Interviewer: The target is the self-protective colicin-like immunity protein from Actinomycetes: MVKLEPFLVLASAVAEGRISAAEFSVVCLPLYKNYPGPFPSHEQYEVATELFYVANDHYAGASDAPAGTLSDEQVRAAAAEIAERMRSLLQ

The starting antibody Fv, with heavy (HC) and light (LC) chains each numbered sequentially, is: VH: QVQLQESGPGLVKPSETLSVTCTVSGGSVSGQFIELGWIRQPPGKGLEWIGSIQNGGYTKYNPSLKSRVTISVDTSKNQFSLKLSSVTAADTAVYYCARAELVDEIRNGRKESRIDFHWGQGTLVTVSS VL: DIQMTQSPSTLSASVGDSVTITCRASQSVINKLAWYQQKPGKAPKLLIYKAAVLESGVPSRFSGSGSGTEFTLTISSLQPDDFATYYCQQYRFSEWTFGQGTKLEIK

In silico complex, binder last:
């Protein structure tokens, strides 16, 4: 059973600017895709999946972003909110 | 290609239990990234989410229906089911099953993942004496 | 609980018109917003996901925009086939919450 804490570490790091949105995406995508078992709860599944889609939808370019993509700023804002929810679930 | 087909009773008497089964072909009812759900639509009205179940048996139900709803999975038949107890005429609706799956795709030369939703065609269940 | 509110509830328009339908979420759904088209007696058909990405096979006269709590579906150059009911749906959260629908009628 995979723990939520690695995802919280990534979300916090990108939200606080310790890693770039691009670095966050490169790490988060395979971490989620290689999840070796079921999530411990539906709530943990939901919040981990949200973070995955934030990472998946990131676009690093300065302009001409494709439809359905998130900028660096949008990634950081979403990750901050998601990290707060993850901390609440781990209490 | 994933296909979903509902099978329901057509007519259910008030106070009884409504039961609908969804058969999945071209895909599994179980897996780490699969979520199965039920939606209904009363005649002439909008869509209402009933509930969903993910791998491991974790369920979430619409609070307005929560006390009356059970969703279950039968992996041996590749089916999942809805039971709604103590029905009234207000439960008359078309019942849809749906399956969400995380899938990979290439878009704009880039590998991305999305949630792939498939719906059944719907089955009408009428609650009447 | 997240609520999805569409406006208008009914919209009358002519072939060739351009129309806009709005969807408001009671809390942010980021870009996790889908639009569906439904005709009588049929299951809903996915048109748009991630607020703005067209599903395969959907004509380019359909477009979506928005993020956070406010979203729009625009249909330019309406065709006879476009007169139907449209639903928004959020999928950020596991409650697959739908808007109440917008019926697009021929004027």
């Amino acid at each position: 059973m995979v723990k939520l804490e690695p995802f919280l570490v990534l979300a916090s790091a990108v939200a606080e600017g310790r890693i770039s949105a691009a670095e966050f995406s490169v790490v988060c995508l395979p971490l989620y895709k290689n999840y070796p078992g079921p999530f411990p709860s539906h709530e943990q599944y939901e919040v981990a999946t949200e973070l995955f889609y934030v990472a998946n939808d990131h676009y690093a370019g300065a302009s001409d972003a494709p439809a359905g993509t998130l900028s660096d700023e949008q990634v950081r804002a979403a990750a901050a909110e998601i990290a707060e929810r993850m901390r609440s679930l781990l209490q | 290609q994933v296909q979903l087909q509902e099978s329901g009773p057509g007519l259910v008497k008030p106070s009884e239990t409504l039961s609908v089964t969804c058969t999945v072909s071209g895909g599994s009812v179980s897996g780490q990234f699969i979520e199965l759900g039920w939606i209904r639509q009363p005649p002439g009205k909008g869509l209402e989410w009933i509930g969903s179940i993910q791998n491991g048996g974790y369920t979430k139900y619409n609070p307005s229906l929560k006390s009356r709803v059970t969703i279950s999975v039968d992996t041996s038949k590749n089916q999942f089911s809805l039971k709604l107890s103590s029905v009234t005429a207000a439960d008359t609706a078309v019942y849809y099953c749906a399956r969400a799956e995380l899938v990979d795709e290439i878009r704009n030369g880039r590998k991305e993942s999305r949630i792939d939703f498939h719906w059944g065609q719907g089955t009408l269940v009428t609650v009447s004496s | 609980d997240i609520q999805m509110t569409q406006s208008p509830s009914t919209l009358s328009a002519s072939v060739g018109d351009s129309v806009t339908i709005t969807c408001r979420a009671s809390q942010s759904v980021i870009n996790k917003l889908a639009w569906y088209q439904q005709k009588p007696g049929k299951a809903p058909k996915l048109l748009i996901y991630k607020a703005a990405v067209l599903e395969s096979g959907v004509p380019s006269r359909f477009s979506g925009s928005g993020s956070g709590t406010e979203f729009t579906l625009t249909i330019s150059s309406l065709q006879p086939d476009d007169f139907a009911t449209y639903y928004c749906q959020q999928y950020r959260f596991s409650e697959w919450t739908f808007g109440q629908g917008t019926k697009l009628e021929i004027k």

Designer: All structures and binding outcomes here are computed predictions, not laboratory measurements.

Interviewer: The first round is LC Arg92→His + LC Phe93→Asp. The arginine forms salt bridges with target Glu50 and Glu81, and the phenylalanine rests against Glu46. What happens?

Designer: The pair is strongly disfavored by the calculation. Histidine still touches target Glu50 but makes neither bridge, and aspartate puts a negative charge beside Glu46. Both changes probably suit this acidic patch poorly.

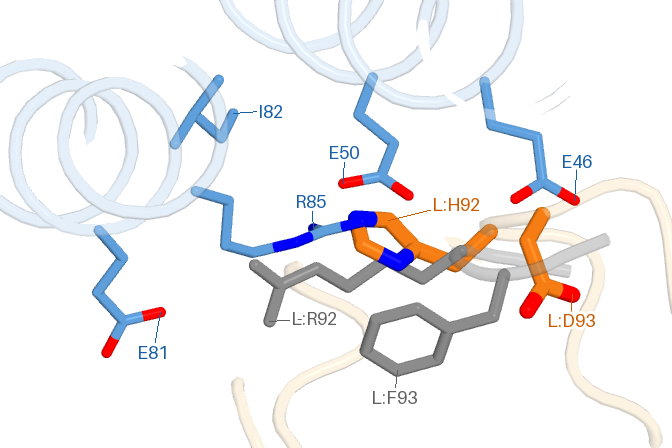
LC Arg92→His + LC Phe93→Asp, with old side chains in gray, new ones in orange, and target Glu46, Glu50 and Glu81 in blue. Here and below, any dashes link polar atoms that lie close in one sampled model; only those that persist from model to model count as bonds in the text.

Interviewer: What about HC Ser113→Arg + LC Lys32→His? The serine contacts target Phe52 and Asn56, while the lysine lies against Tyr53 and pairs with Asp57.

Designer: The prediction is about level with the parent, the best design so far, which stays. Arginine touches target Asn56 but nears the like-charged Lys33. Histidine keeps the Tyr53 contact without bridging to Asp57, so that bridge may be dispensable.

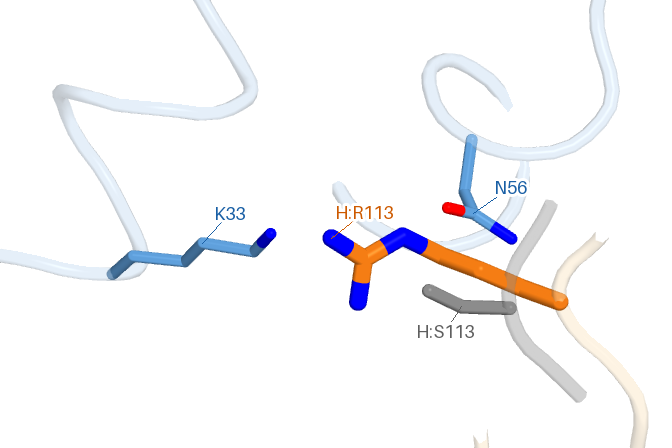
HC Ser113→Arg near target Lys33 and Asn56, with the old binder laid onto the new pose.

Interviewer: Next is HC Asp104→Asn + LC Asn31→Phe. The aspartate pairs with target Lys33. LC Asn31 hydrogen-bonds to target Asp57 and the Gly68 backbone, and touches Leu70.

Designer: This comes out behind in the prediction. The pose shifts and the salt bridge disappears, while phenylalanine leans on target Asp57 and Leu70 without either hydrogen bond. The polar losses at either site could be responsible.

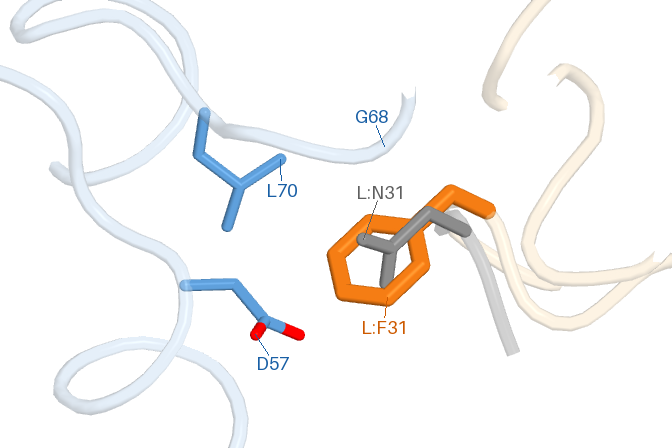
LC Asn31→Phe beside target Asp57, Gly68 and Leu70.

Interviewer: And HC Lys60→Gln + HC Ile115→Val, where the old residues touch target His42 and Tyr53, respectively?

Designer: The predicted effect is neutral, so the parent stays. Both contacts survive, and glutamine adds a hydrogen bond to target His42. These positions seem to tolerate modest changes.

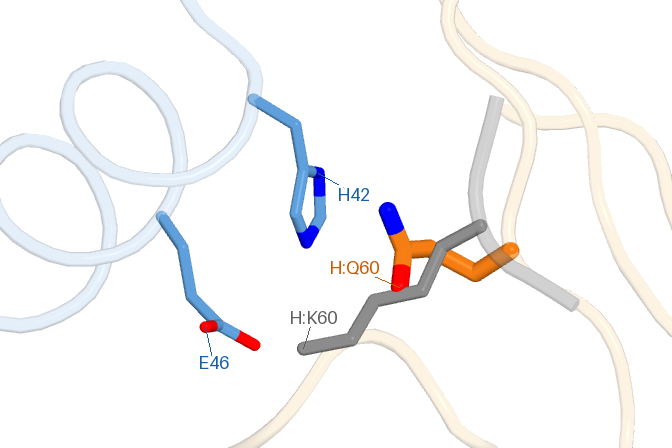
HC Lys60→Gln with target His42 and Glu46.

Interviewer: Take HC Tyr58→Ser + LC Arg92→Trp. The tyrosine covers target Pro40, Ser41 and His42 and bonds to the Pro40 backbone. The arginine holds its two glutamates.

Designer: The calculation disfavors it. Serine loses target Pro40, and tryptophan contacts Glu50, Val54 and Ile82 without any salt bridge. The added hydrophobic contact apparently cannot make up for the combined losses.

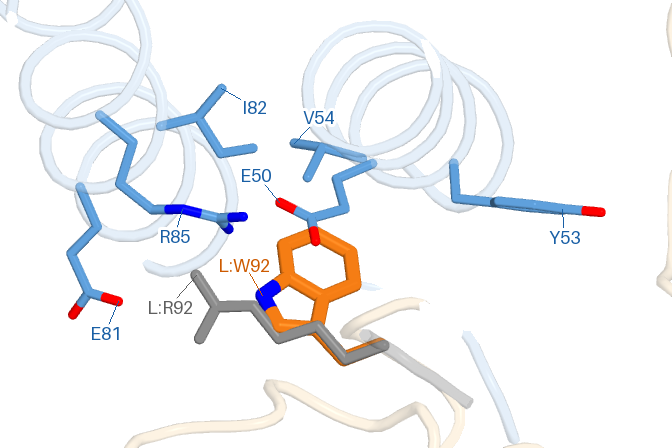
LC Arg92→Trp among target Glu50, Val54, Glu81 and Ile82.

Interviewer: How does LC Arg92→Met + LC Ser94→Leu fare? Besides the bridging arginine, it replaces a serine that hydrogen-bonds to target His42 and, through its backbone, Glu46.

Designer: The predicted effect is negative. Leucine keeps the backbone bond and touches target His42, Tyr45 and Glu46, but loses the His42 bond. Methionine reaches Glu50 with no charge to offer, which suggests that a long side chain is not enough there.

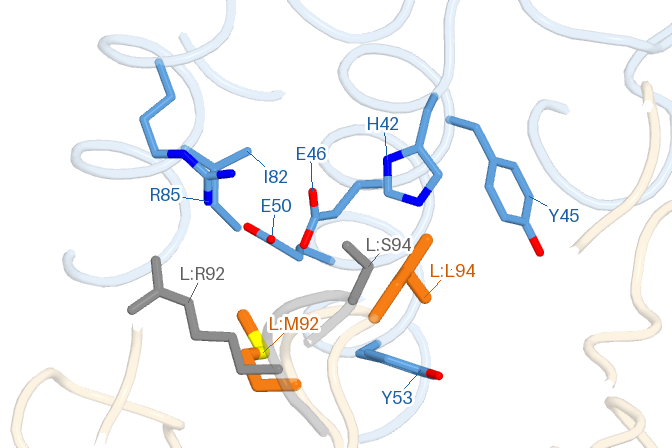
LC Arg92→Met + LC Ser94→Leu with target His42, Tyr45, Glu46 and Glu50.

Interviewer: Then comes LC Lys50→Tyr + LC Arg92→Tyr. The lysine pairs with target Asp57 and touches Gly68, while the arginine pairs with Glu50 and Glu81.

Designer: That falls far behind in the prediction. The binder's placement is too uncertain to describe new contacts. Removing two positive charges that face acidic residues is a plausible cause.

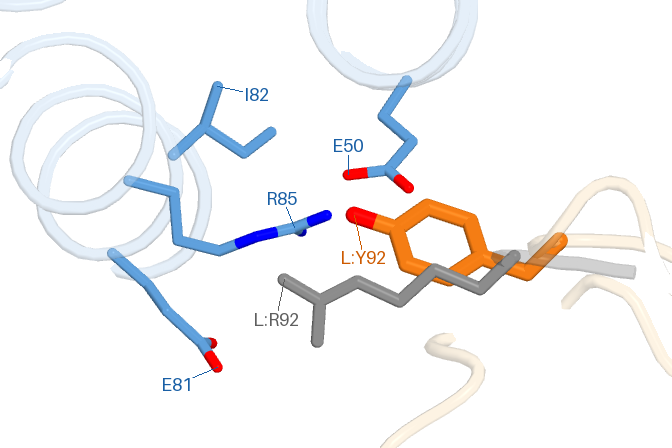
LC Arg92→Tyr with target Glu50, Glu81, Ile82 and Arg85.

Interviewer: What of HC Lys60→Gly + LC Arg92→Lys? The old lysine touches target His42, and the arginine spans both glutamates.

Designer: It is disfavored by the calculation. Glycine makes no lasting contact, and the new lysine bridges only to target Glu50. Arginine's broad guanidinium group may be better at engaging two carboxylates, though the glycine could also contribute.

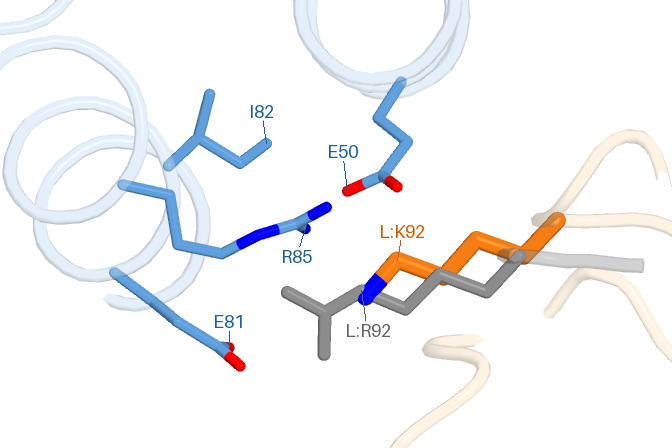
LC Arg92→Lys near target Glu50, Glu81 and Arg85.

Interviewer: Consider LC Lys32→Thr + LC Ala52→Ile. The lysine meets target Tyr53 and Asp57, and the alanine touches Ala67.

Designer: The pair comes out behind in the prediction. Threonine keeps target Tyr53 but drops the Asp57 bridge. Isoleucine contacts Ala67 and Gly68, while neighboring LC Val53 loses its Ala67 contact. Since the bridge is lost without a net penalty in an earlier round, extra bulk against this target loop may matter.

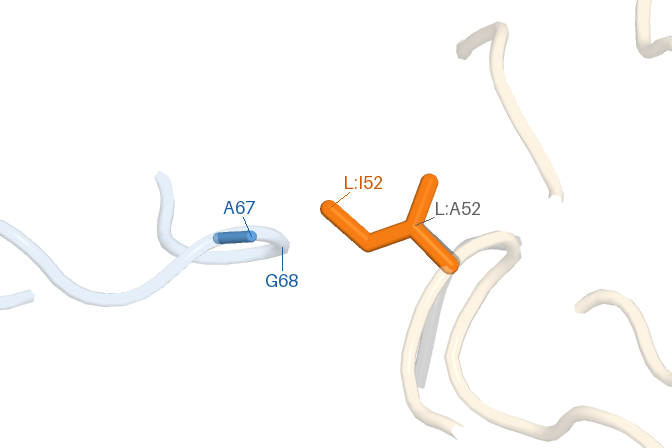
LC Ala52→Ile beside target Ala67 and Gly68.

Interviewer: And HC Ser52→Arg + LC Ile30→Val? The serine only grazes target His42, while the isoleucine rests on Leu70.

Designer: Here the predicted effect is negative. Arginine hardly engages the target, valine still touches Leu70, and a few contacts even appear elsewhere. The contacts do not explain this result.

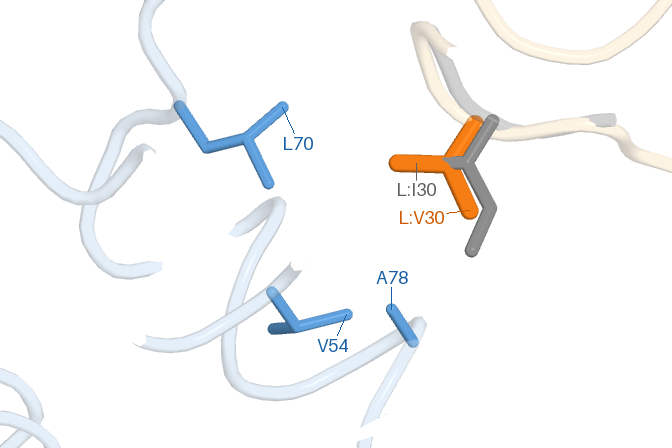
LC Ile30→Val with target Val54, Leu70 and Ala78.

Interviewer: Now HC Asn55→Leu + LC Arg92→Lys. The asparagine just brushes target Pro38, and the arginine has its two salt bridges.

Designer: The calculation strongly disfavors this. Leucine remains at the fringe, and lysine again makes a single bridge, this time to target Glu81. That fits a preference for arginine, but leaves the size of the drop unexplained.

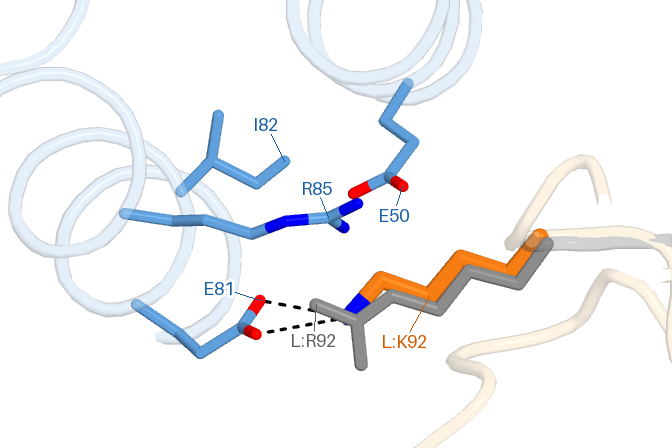
LC Arg92→Lys among target Glu50, Glu81, Ile82 and Arg85.

Interviewer: What happens with HC Ser113→Glu + LC Phe93→Glu? The serine contacts target Phe52 and Asn56, and the phenylalanine contacts Glu46.

Designer: It lands behind the parent in the prediction. HC Glu113 gains a salt bridge with target Lys33, but LC Glu93 sits against target Glu46. Repulsion there may outweigh the gain, echoing the aspartate at that position.

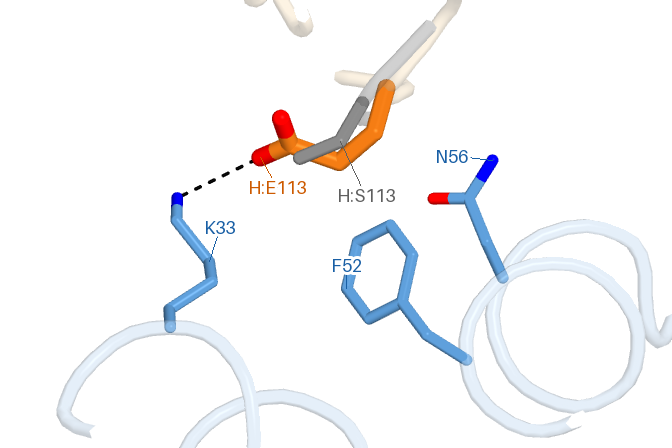
HC Ser113→Glu with target Lys33, Phe52 and Asn56.

Interviewer: Next is HC Gln32→Lys + HC Gln54→His. The first glutamine touches target Tyr35 and bonds to the backbones of Tyr35 and Gly37. The second touches His42 and Tyr45.

Designer: This is favored by the calculation and becomes the parent. Lysine bonds to the target backbone at Lys33 and Tyr35, and histidine lies against Tyr45. Elsewhere, HC Arg107 gains a bond to the target's Ala67 backbone and LC Ser94 gains one to Glu46, while HC Tyr58 loses its Pro40 bond. Lysine may suit the exposed carbonyls, and histidine the aromatic neighbor, but neither mutation can be credited alone.

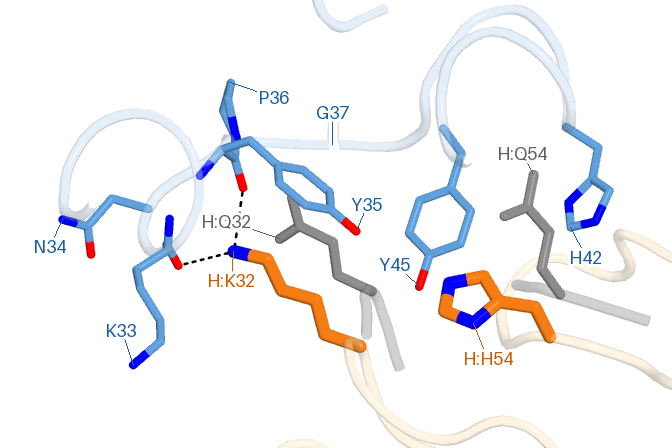
HC Gln32→Lys + HC Gln54→His with target Lys33, Tyr35, Gly37, His42 and Tyr45.

Interviewer: On that parent, what does HC Ser113→Ala + LC Asn31→Tyr do? The serine now also hydrogen-bonds to target Lys33, and the asparagine still bonds to Asp57 and Gly68.

Designer: The predicted effect is strongly negative. Alanine loses the target Lys33 bond. Tyrosine bonds to Asp57 and the Tyr53 backbone but gives up Gly68, and LC Ile30 and LC Lys50 each lose a contact. The large ring may disturb a closely fitted patch.

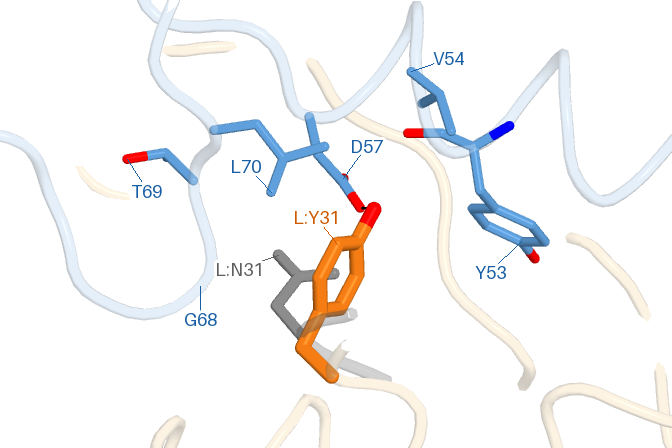
LC Asn31→Tyr among target Tyr53, Asp57, Gly68 and Leu70.

Interviewer: How about LC Ile30→Thr + LC Asn31→His? The isoleucine sits against target Leu70 and Ala78, next to the asparagine's bonds to Asp57 and Gly68.

Designer: It comes out far behind in the prediction. Histidine preserves both bonds, but threonine has no stable contact, and LC Lys50 no longer lies against target Asp57. Losing the hydrophobic contact is a likely cost, although histidine's bulk may add to it.

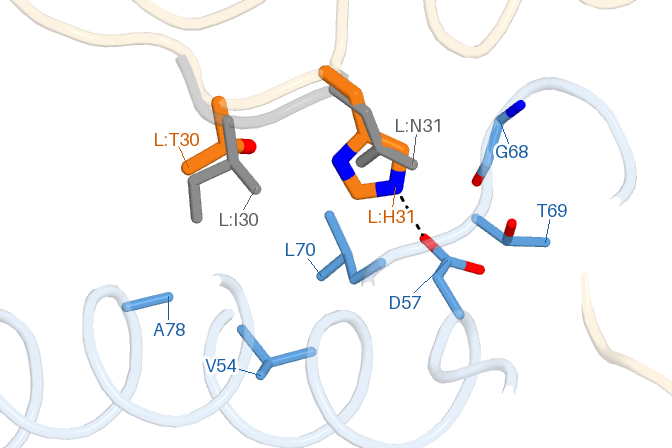
LC Ile30→Thr + LC Asn31→His with target Asp57, Gly68, Leu70 and Ala78.

Interviewer: Take HC Leu102→Arg + LC Lys32→Gln. The leucine touches target Phe52 and Tyr53, and the lysine touches Tyr53 and pairs with Asp57.

Designer: The pair comes out ahead in the prediction and is carried forward. Arginine both lies against target Tyr53 and hydrogen-bonds to it, while glutamine makes little contact. HC Phe33 trades target Lys33 for Phe52, and HC Asn55 gains a bond to Tyr35, though two bonds to the target backbone disappear. Arginine's mix of a long stem and a polar tip may help, but its effect is not isolated.

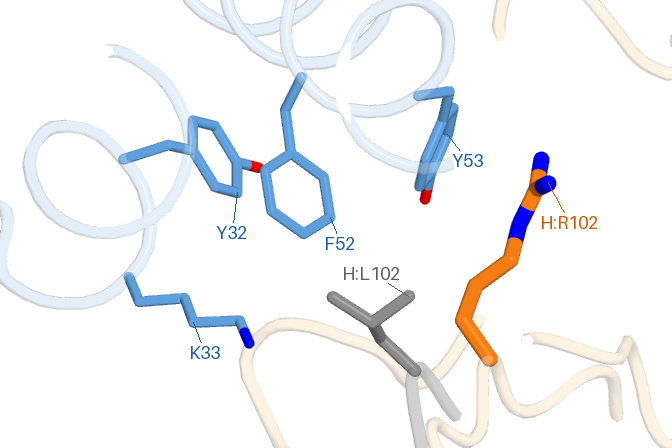
HC Leu102→Arg near target Tyr32, Lys33, Phe52 and Tyr53.

Interviewer: And HC Phe33→Leu + HC Asn55→Phe? The phenylalanine contacts target Tyr32 and Phe52, while the asparagine bonds to Tyr35 and touches Tyr45.

Designer: The calculation disfavors it, so the parent stays. Leucine retains only target Phe52, and the new phenylalanine only Tyr45. HC Asp104 and HC Lys111 also lose bonds to target Asn56. Reduced aromatic contact and the lost bonds probably outweigh new bonds elsewhere.

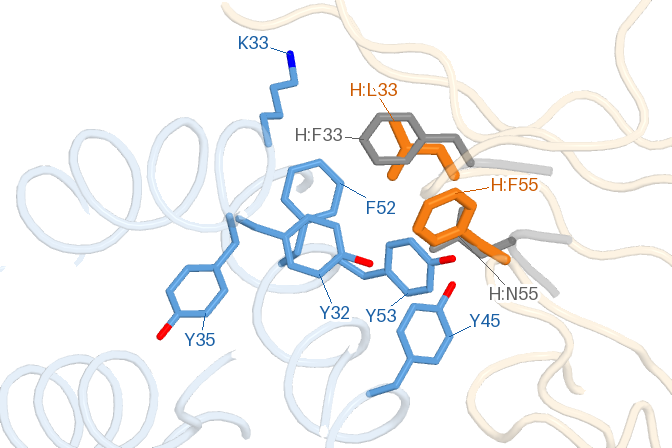
HC Phe33→Leu + HC Asn55→Phe with target Tyr32, Tyr35, Tyr45 and Phe52.

Interviewer: Which design is best overall?

Designer: The one carrying HC Gln32→Lys + HC Gln54→His + HC Leu102→Arg + LC Lys32→Gln. It comes out far ahead of the start in the prediction, with a confidently modelled interface.

Its sequence is: VH: QVQLQESGPGLVKPSETLSVTCTVSGGSVSGKFIELGWIRQPPGKGLEWIGSIHNGGYTKYNPSLKSRVTISVDTSKNQFSLKLSSVTAADTAVYYCARAERVDEIRNGRKESRIDFHWGQGTLVTVSS VL: DIQMTQSPSTLSASVGDSVTITCRASQSVINQLAWYQQKPGKAPKLLIYKAAVLESGVPSRFSGSGSGTEFTLTISSLQPDDFATYYCQQYRFSEWTFGQGTKLEIK

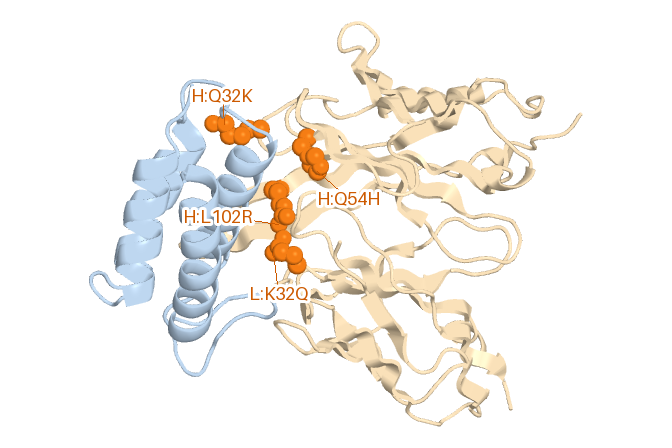
The whole final complex, with the target in pale blue, the binder in pale orange and side chains that differ from the start as orange spheres.

Interviewer: What does this target want from a binder?

Designer: The mutations all come in pairs, so preferences at single positions are inferences. On the light chain, the predictions favor LC Arg92 spanning target Glu50 and Glu81, and every round that replaces it falls behind, even with lysine. They also favor a compact hydrogen-bonding residue, LC Asn31, at target Asp57 and Gly68, beside hydrophobic LC Ile30 on Leu70 and Ala78. LC Lys50 supplies a positive partner for Asp57, while the bridge from LC Lys32 appears expendable.

On the heavy chain, the favored combination places HC Lys32 at the target backbone around Lys33, HC His54 against Tyr45, and HC Arg102 on Tyr53. It retains aromatic HC Phe33 against target Tyr32 and Phe52, polar HC Asn55 at Tyr35, and acidic HC Asp104 opposite Lys33.

The predictions argue against acidic residues at LC position 93, rings at LC position 31, and giving up well-placed salt bridges or hydrogen bonds merely to add hydrophobic bulk.